Substitutions in a nanobody against a DUF2218 protein

The target is a DUF2218 domain-containing protein from Corynebacterium.

Target sequence: MLYSHALVLTQRPARYGKQMAAHFAHKLETSWDGEMGTLLFVGRGKDCDDPRFAYEGTAVVTMTCVEQGLDIVIDAPEELLSRFEGVVVRHLVRFGASEDLAVTFEQKQRAE

Starting nanobody, numbered sequentially along the chain: EVQLVESGGGLVQPGGSLRLSCAASGSLSRIILEAWYRQAPGKGRELVAGILSAGKPVYADSVKGRFTISRDNAKNTLYLQMNSLRPEDTAVYYCAFYDSPSREGLFESYWGQGTLVTVSS

The two are predicted to dock like this:
């Protein structure tokens, strides 16, 4: 099973983790404890009127401060991985524009 | 390595109750999410309930008020108390633990084999 991973190189990982959680807090279940946090993207079915939720399944985005920056994992149905990579990239690139923040995801095979 | 073992599934009548357990063994760095998922035939896997960091519980709308997630830290066991069960709760239930790479560790998610819950009159 696949998941998406990015290591976002920055001297300010906690700033961006907090900012991501705060940005989505009014639409999603989120958490941030200063070093790690989660965004829960819960689909409301393909017939949902709001296209932001018009999918099946759940994407779990984890964000963790590590020595080199912000470690991000997306665990979601395989067909949704690219969609939520795009969501994360778009928001972090915008939030980190002043330092030209780069976000590159790699899809990895989960150990069986 | 971490292993998760679910138990407590079974056949129950509508309106009944079941308590699922997920016993975790092994070394964990730092848990970022503990969750119960379920998958009914022909459907995708859906989040039922979870405990976020700092102990915040979250629930799917379809189970709010009927299901309660909890953890016993001494036993390293995650529970799902399911009350007022309905036929649409019929599914295989999985527990999942998301471990955070705190420093040089690798991301890991751990999944149980699942426990079947059947709600039938």
């Amino acid at each position: 099973m696949l998941y998406s991973h990015a290591l976002v190189l920055t001297q300010r990982p906690a700033r961006y983790g907090k900012q991501m959680a705060a940005h989505f807090a009014h639409k999603l279940e989120t958490s941030w404890d200063g070093e790690m946090g989660t965004l829960l993207f819960v689909g409301r079915g393909k017939d949902c009127d709001d296209p932001r939720f018009a999918y099946e399944g759940t994407a779990v985005v984890t964000m963790t401060c590590v020595e080199q920056g912000l470690d991000i994992v997306i665990d979601a149905p395989e067909e949704l991985l690219s969609r939520f990579e795009g969501v994360v990239v778009r928001h972090l690139v915008r939030f980190g524009a002043s330092e030209d923040l780069a976000v590159t995801f790699e899809q990895k095979q989960r150990a069986e | 390595e971490v292993q998760l073992v679910e138990s407590g599934g079974g056949l129950v009548q509508p309106g009944g109750s079941l308590r699922l357990s997920c016993a975790a063994s092994g070394s964990l760095s730092r848990i970022i999410l503990e969750a119960w998922y379920r998958q009914a035939p022909g459907k995708g896997r859906e989040l039922v309930a979870g405990i976020l960091s700092a102990g915040k519980p979250v629930y799917a709308d379809s189970v709010k008020g009927r299901f309660t997630i909890s953890r016993d830290n001494a036993k390293n066991t995650l529970y799902l108390q399911m009350n007022s069960l309905r036929p649409e709760d019929t599914a295989v239930y999985y527990c999942a633990f998301y471990d955070s790479p705190s420093r040089e560790g690798l991301f890991e998610s751990y999944w149980g084999q699942g426990t079947l819950v059947t709600v039938s009159s």

Every structure and every change in binding described here is computed, not measured.

Problem: Each candidate is built from and compared with the parent, the best design so far. Binder L33 in CDR1 rests on target V60, while binder S102 in CDR3 has no steady contact. What does L33->R + S102->T do to the predicted strength of the complex?

Solution: It weakens it greatly, and no reliable pose emerges. A charged arginine probably suits the nonpolar V60 poorly, although the threonine may contribute. The starting design remains the parent.

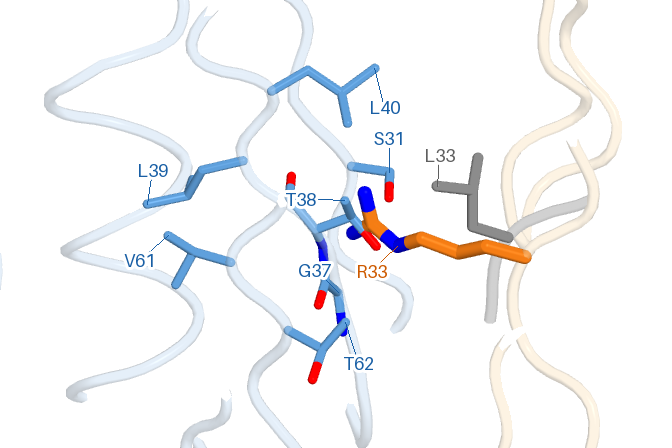
L33->R near target T38, L40 and T62, with old side chains in gray, new ones in orange and target residues in blue. Here and below, any dashes link polar atoms that lie close in one sampled model; only those that persist from model to model count as bonds in the text.

Problem: Binder R30 in CDR1 forms a salt bridge with target E35 and leans on M36. Binder Y98 in CDR3 covers target V60 and hydrogen-bonds to D75. Can R30->L + Y98->V be regarded as beneficial for engaging the target?

Solution: No, it is predicted to be highly detrimental, leaving the binder's placement uncertain. Neither new side chain can form the polar bond of the one it replaces, so either loss could matter.

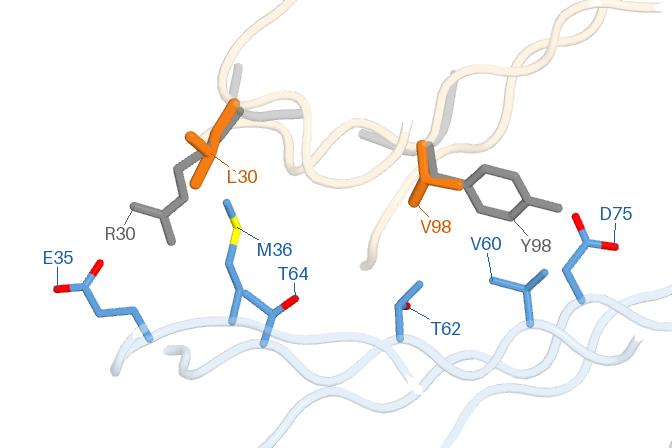
R30->L + Y98->V with target E35, M36, V60 and D75.

Problem: Binder F107 in CDR3 lies against target Y3 and V73, and binder R30 pairs with target E35. What happens to binding if we go with R30->F + F107->Y?

Solution: Predicted binding gets much weaker, with no dependable pose. Tyrosine adds only a hydroxyl, so the lost charge at 30 is the likelier cause, but the two are not tested apart.

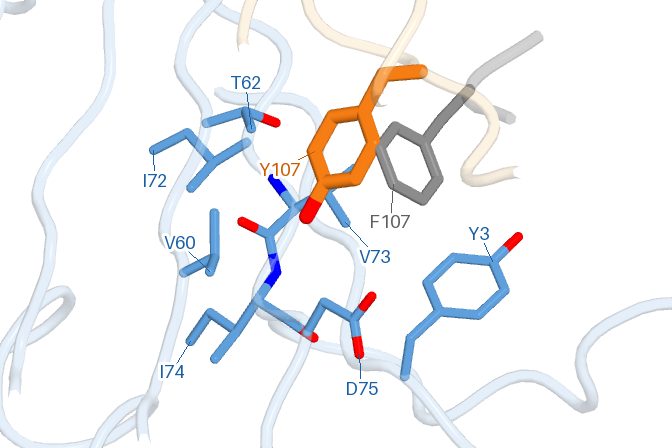
F107->Y beside target Y3, V73 and D75.

Problem: Binder I32 in CDR1 sits against target M36, G37 and T62, and binder K56 in CDR2 makes a salt bridge with target E29. With I32->W + K56->S, does the binder become less sticky toward the target?

Solution: Yes, far less sticky in the prediction, and its position is unresolved. Tryptophan may be too bulky this close to the target's backbone, and serine gives up the salt bridge.

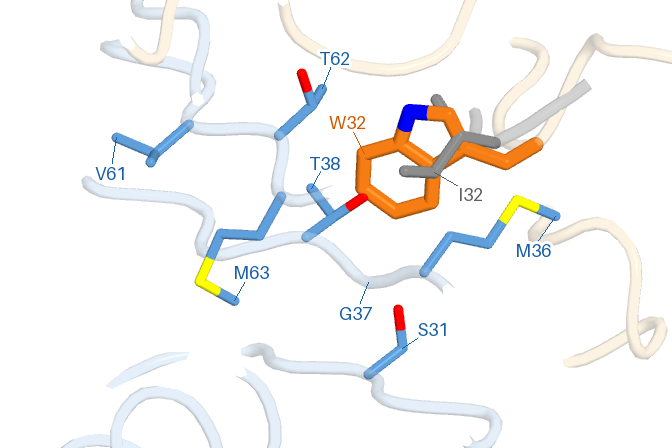
I32->W beside target M36, G37 and T62.

Problem: Binder R30 and I32 both touch target M36, with R30 also bridging to E35. Is R30->W + I32->N harmful or helpful?

Solution: Very harmful, according to the prediction, which gives no convincing complex. Tryptophan cannot balance the charge of E35, and asparagine may be too polar beside the methionine.

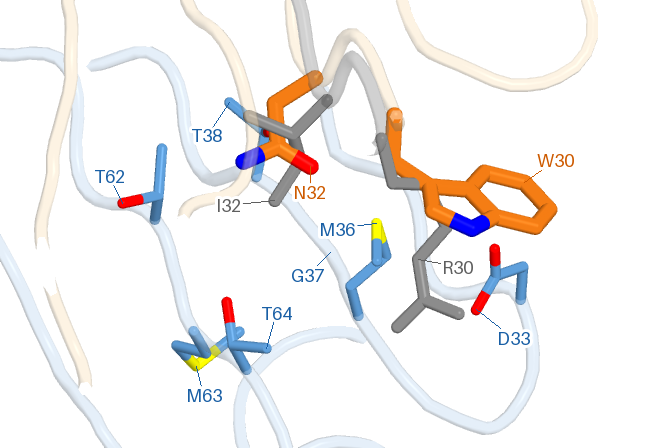
R30->W + I32->N near target D33, M36 and T62.

Problem: Binder Y98 contacts target V60 and D75, and binder S109 in CDR3 hydrogen-bonds to target R110. Is this binder improved by Y98->S + S109->K?

Solution: It appears not; computed binding worsens sharply and the pose is in doubt. Serine is probably too short to replace the ring, while lysine would bring a positive charge toward R110.

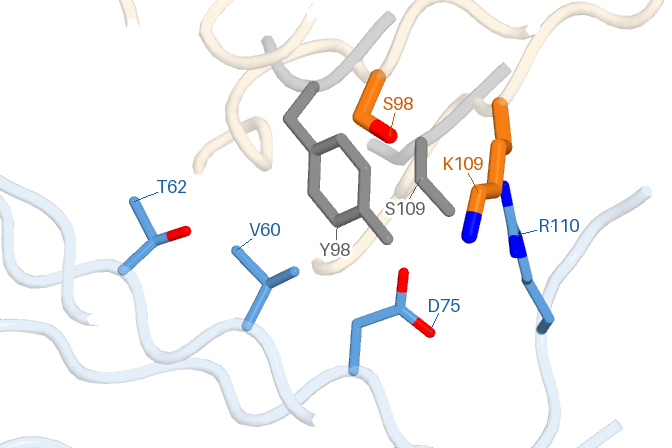
Y98->S + S109->K with target V60, D75 and R110.

Problem: Binder R30 and Y98 bond to the acidic target residues E35 and D75, respectively. What does R30->G + Y98->H do to the strength of the complex?

Solution: It is predicted to weaken it severely, and no trustworthy arrangement is found. Glycine removes the salt bridge outright. Histidine keeps a ring, but a shorter, more polar one that may not span V60 and D75.

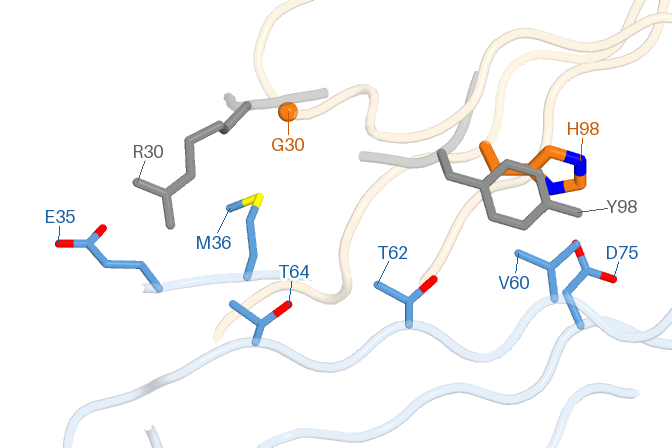
R30->G + Y98->H with target E35, M36, V60 and D75.

Problem: In CDR2, binder L52 nestles against target S31, T38 and L40, and binder S53 hydrogen-bonds to S31. Can L52->H + S53->K be regarded as beneficial?

Solution: No, the modelled effect is strongly detrimental, without a credible pose. Histidine is a polar substitute for leucine beside L40, and the long lysine may lack room near S31.

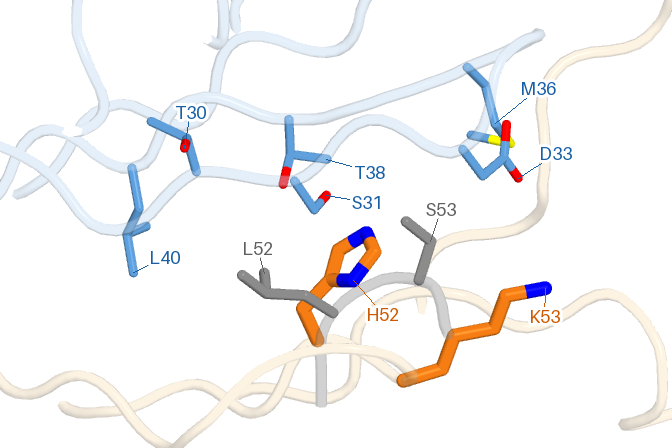
L52->H + S53->K with target S31, T38 and L40.

Problem: Binder I32 touches target M36, G37 and T62, and binder L33 touches V60. What happens to binding if we go with I32->M + L33->V?

Solution: It is expected to get much weaker, and the binder finds no clear placement. Both substitutions stay nonpolar, suggesting that shape matters: methionine may be too long, or valine too short.

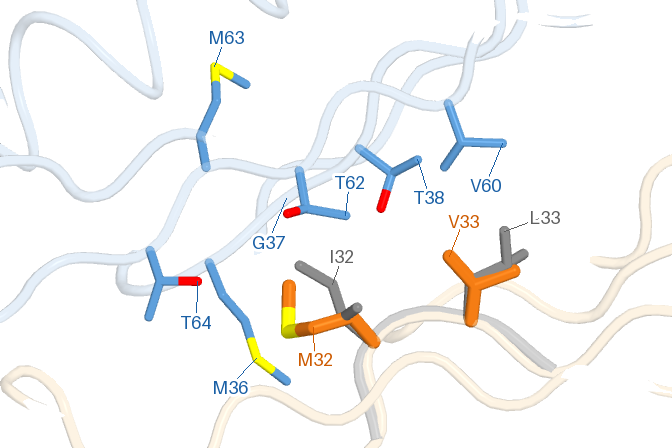
I32->M + L33->V with target M36, V60 and T62.

Problem: Binder S53 bonds to target S31, and binder P101 in CDR3 rests on target T64 and D71. With S53->D + P101->T, does the binder become less sticky?

Solution: Yes, it is modelled as much less sticky, with no reliable pose. Aspartate may be unwelcome near the acidic target D33, and losing proline could loosen CDR3.

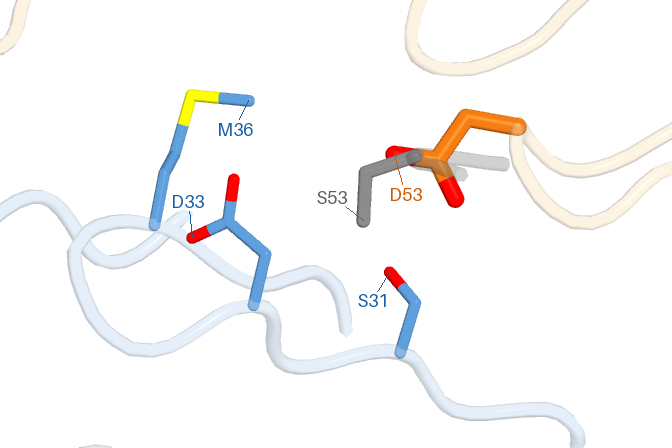
S53->D near target S31, D33 and M36.

Problem: Binder Y98 lies across target V60 and D75, whereas binder S102 has no lasting partner. Is Y98->M + S102->L harmful or helpful?

Solution: Decidedly harmful, the prediction suggests, and the docking is uncertain. Methionine offers neither ring nor hydroxyl. Every candidate replacing Y98 fares badly, which points to the tyrosine, though each carries another substitution too.

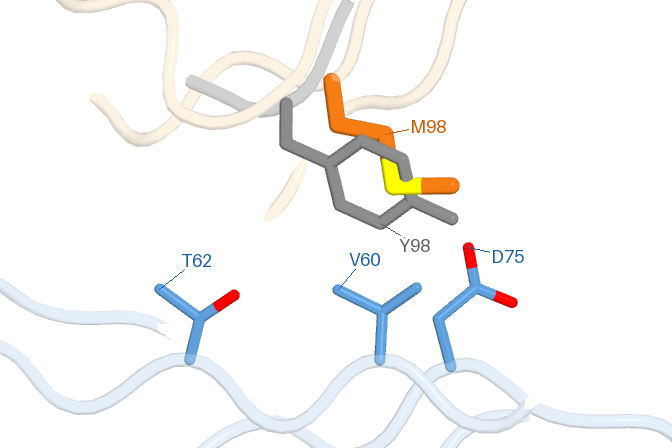
Y98->M near target V60, T62 and D75.

Problem: Binder F107 contacts target Y3 and V73, while its CDR3 neighbor E108 makes no steady contact. Is this binder improved by F107->D + E108->Y?

Solution: It appears so; predicted binding improves. Y108 takes over the contacts with Y3 and V73, and D107 only grazes target R110 and A111. The loop seems to shift so that a ring still covers this nonpolar patch, though neither substitution can be credited alone. This candidate becomes the parent.

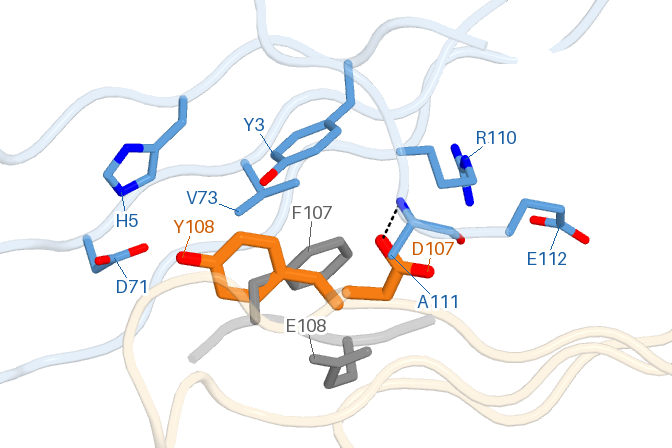
F107->D + E108->Y with target Y3, V73, R110 and A111.

Problem: In this parent, binder I32 meets target M36 and T62, and binder L106 in CDR3 brushes target Y3. What does I32->A + L106->R do to the strength of the complex?

Solution: It is predicted to strengthen it. A32 touches only M36, and R106 has no steady partner. Binder K56 also loses a hydrogen bond to the backbone of target T30, and binder P101 loses touch with target D71. The contacts do not explain the gain, though a small residue at 32 might ease crowding. Both substitutions pass into the new parent.

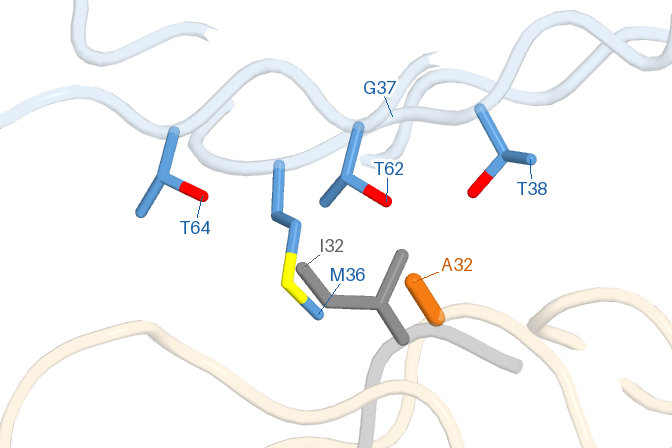
I32->A near target M36, G37 and T62.

Problem: Binder P101 now rests on target T64, and binder Y108 on target Y3 and V73. Can P101->V + Y108->E be regarded as beneficial?

Solution: No, it is computed to be highly detrimental. V101 hardly reaches T64, and E108 keeps V73 but loses Y3. Binder S100 gains a backbone hydrogen bond to T64, but binder R30 loses a salt bridge with target D33, and binder S109 a backbone bond to target R110. With no ring at 107 or 108 and no proline, CDR3 probably fits less well. The parent is kept.

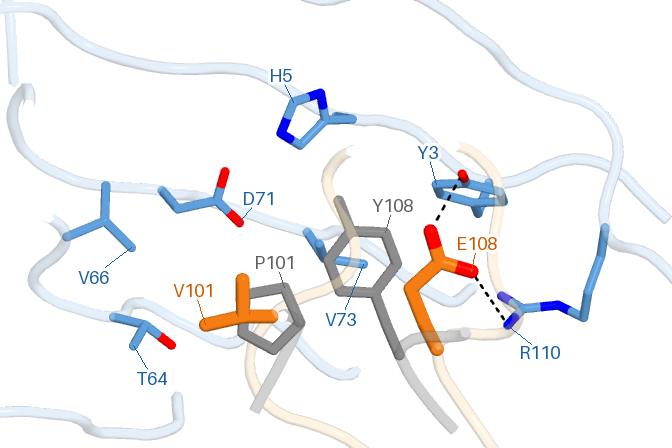
P101->V + Y108->E with target Y3, T64 and V73.

Problem: Binder S53 hydrogen-bonds to target S31, and binder D107 has no steady contact in this parent. What happens to binding if we go with S53->G + D107->V?

Solution: It improves in the prediction. V107 settles against target T62 and V73, while G53 only skims S31, and framework L47 of the binder leaves target T58. Nonpolar contact from valine plausibly outweighs the lost bond, though glycine may itself help CDR2 fit. This candidate becomes the parent.

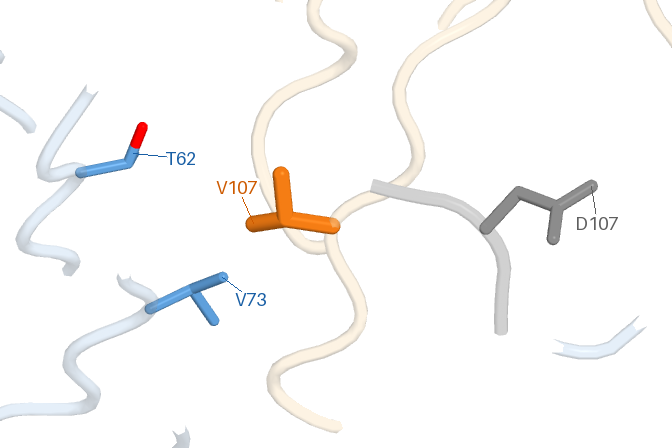
D107->V with target T62 and V73.

Problem: Binder G53 lightly touches target S31, and binder Y108 no longer has a steady contact. With G53->K + Y108->E, does the binder become less sticky?

Solution: Yes, far less sticky by prediction, with no dependable pose. Each substitution also appears in an earlier candidate that fares badly. Lysine may crowd S31, and glutamate may unsettle this version of CDR3, but their effects cannot be separated. The parent stands.

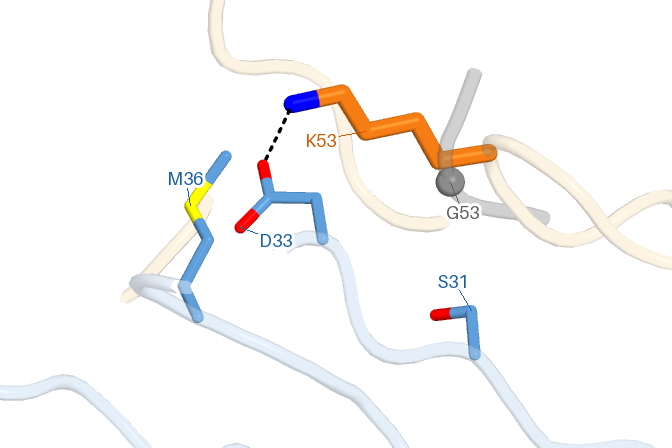
G53->K near target S31, D33 and M36.

The best design overall carries I32->A + S53->G + L106->R + F107->V + E108->Y. It has a confidently modelled interface and is predicted to bind far better than the start.

Final sequence: EVQLVESGGGLVQPGGSLRLSCAASGSLSRIALEAWYRQAPGKGRELVAGILGAGKPVYADSVKGRFTISRDNAKNTLYLQMNSLRPEDTAVYYCAFYDSPSREGRVYSYWGQGTLVTVSS

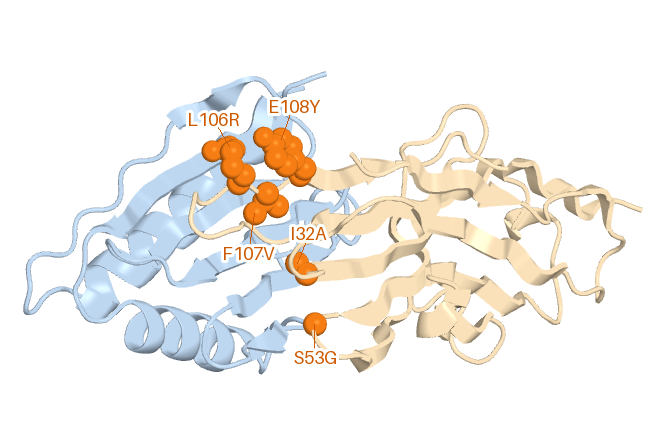
The whole final complex, with the target pale blue, the binder pale orange and side chains that differ from the start as orange spheres.

The predictions favor nonpolar contact across the target's strands, supported by charge pairs in its loops. Binder R30 and K56 supply positive charges for target E35 and E29. Binder L33 and Y98 cover target V60, with Y98 also reaching D75, while binder L52 lies against target S31 and T38, and binder V107 against T62 and V73. The small polar binder residues S100 and S109 provide hydrogen bonds, the first to target T64 and the second to D75 and R110.

The predictions also favor small side chains at binder positions 32 and 53, and keeping P101 and Y108, although Y108 ends without a steady contact. They disfavor removing the charge at 30, replacing Y98 or the leucines at 33 and 52, adding bulk at 32, and placing a charge at 53. Because substitutions always come in pairs, each of these preferences is an inference.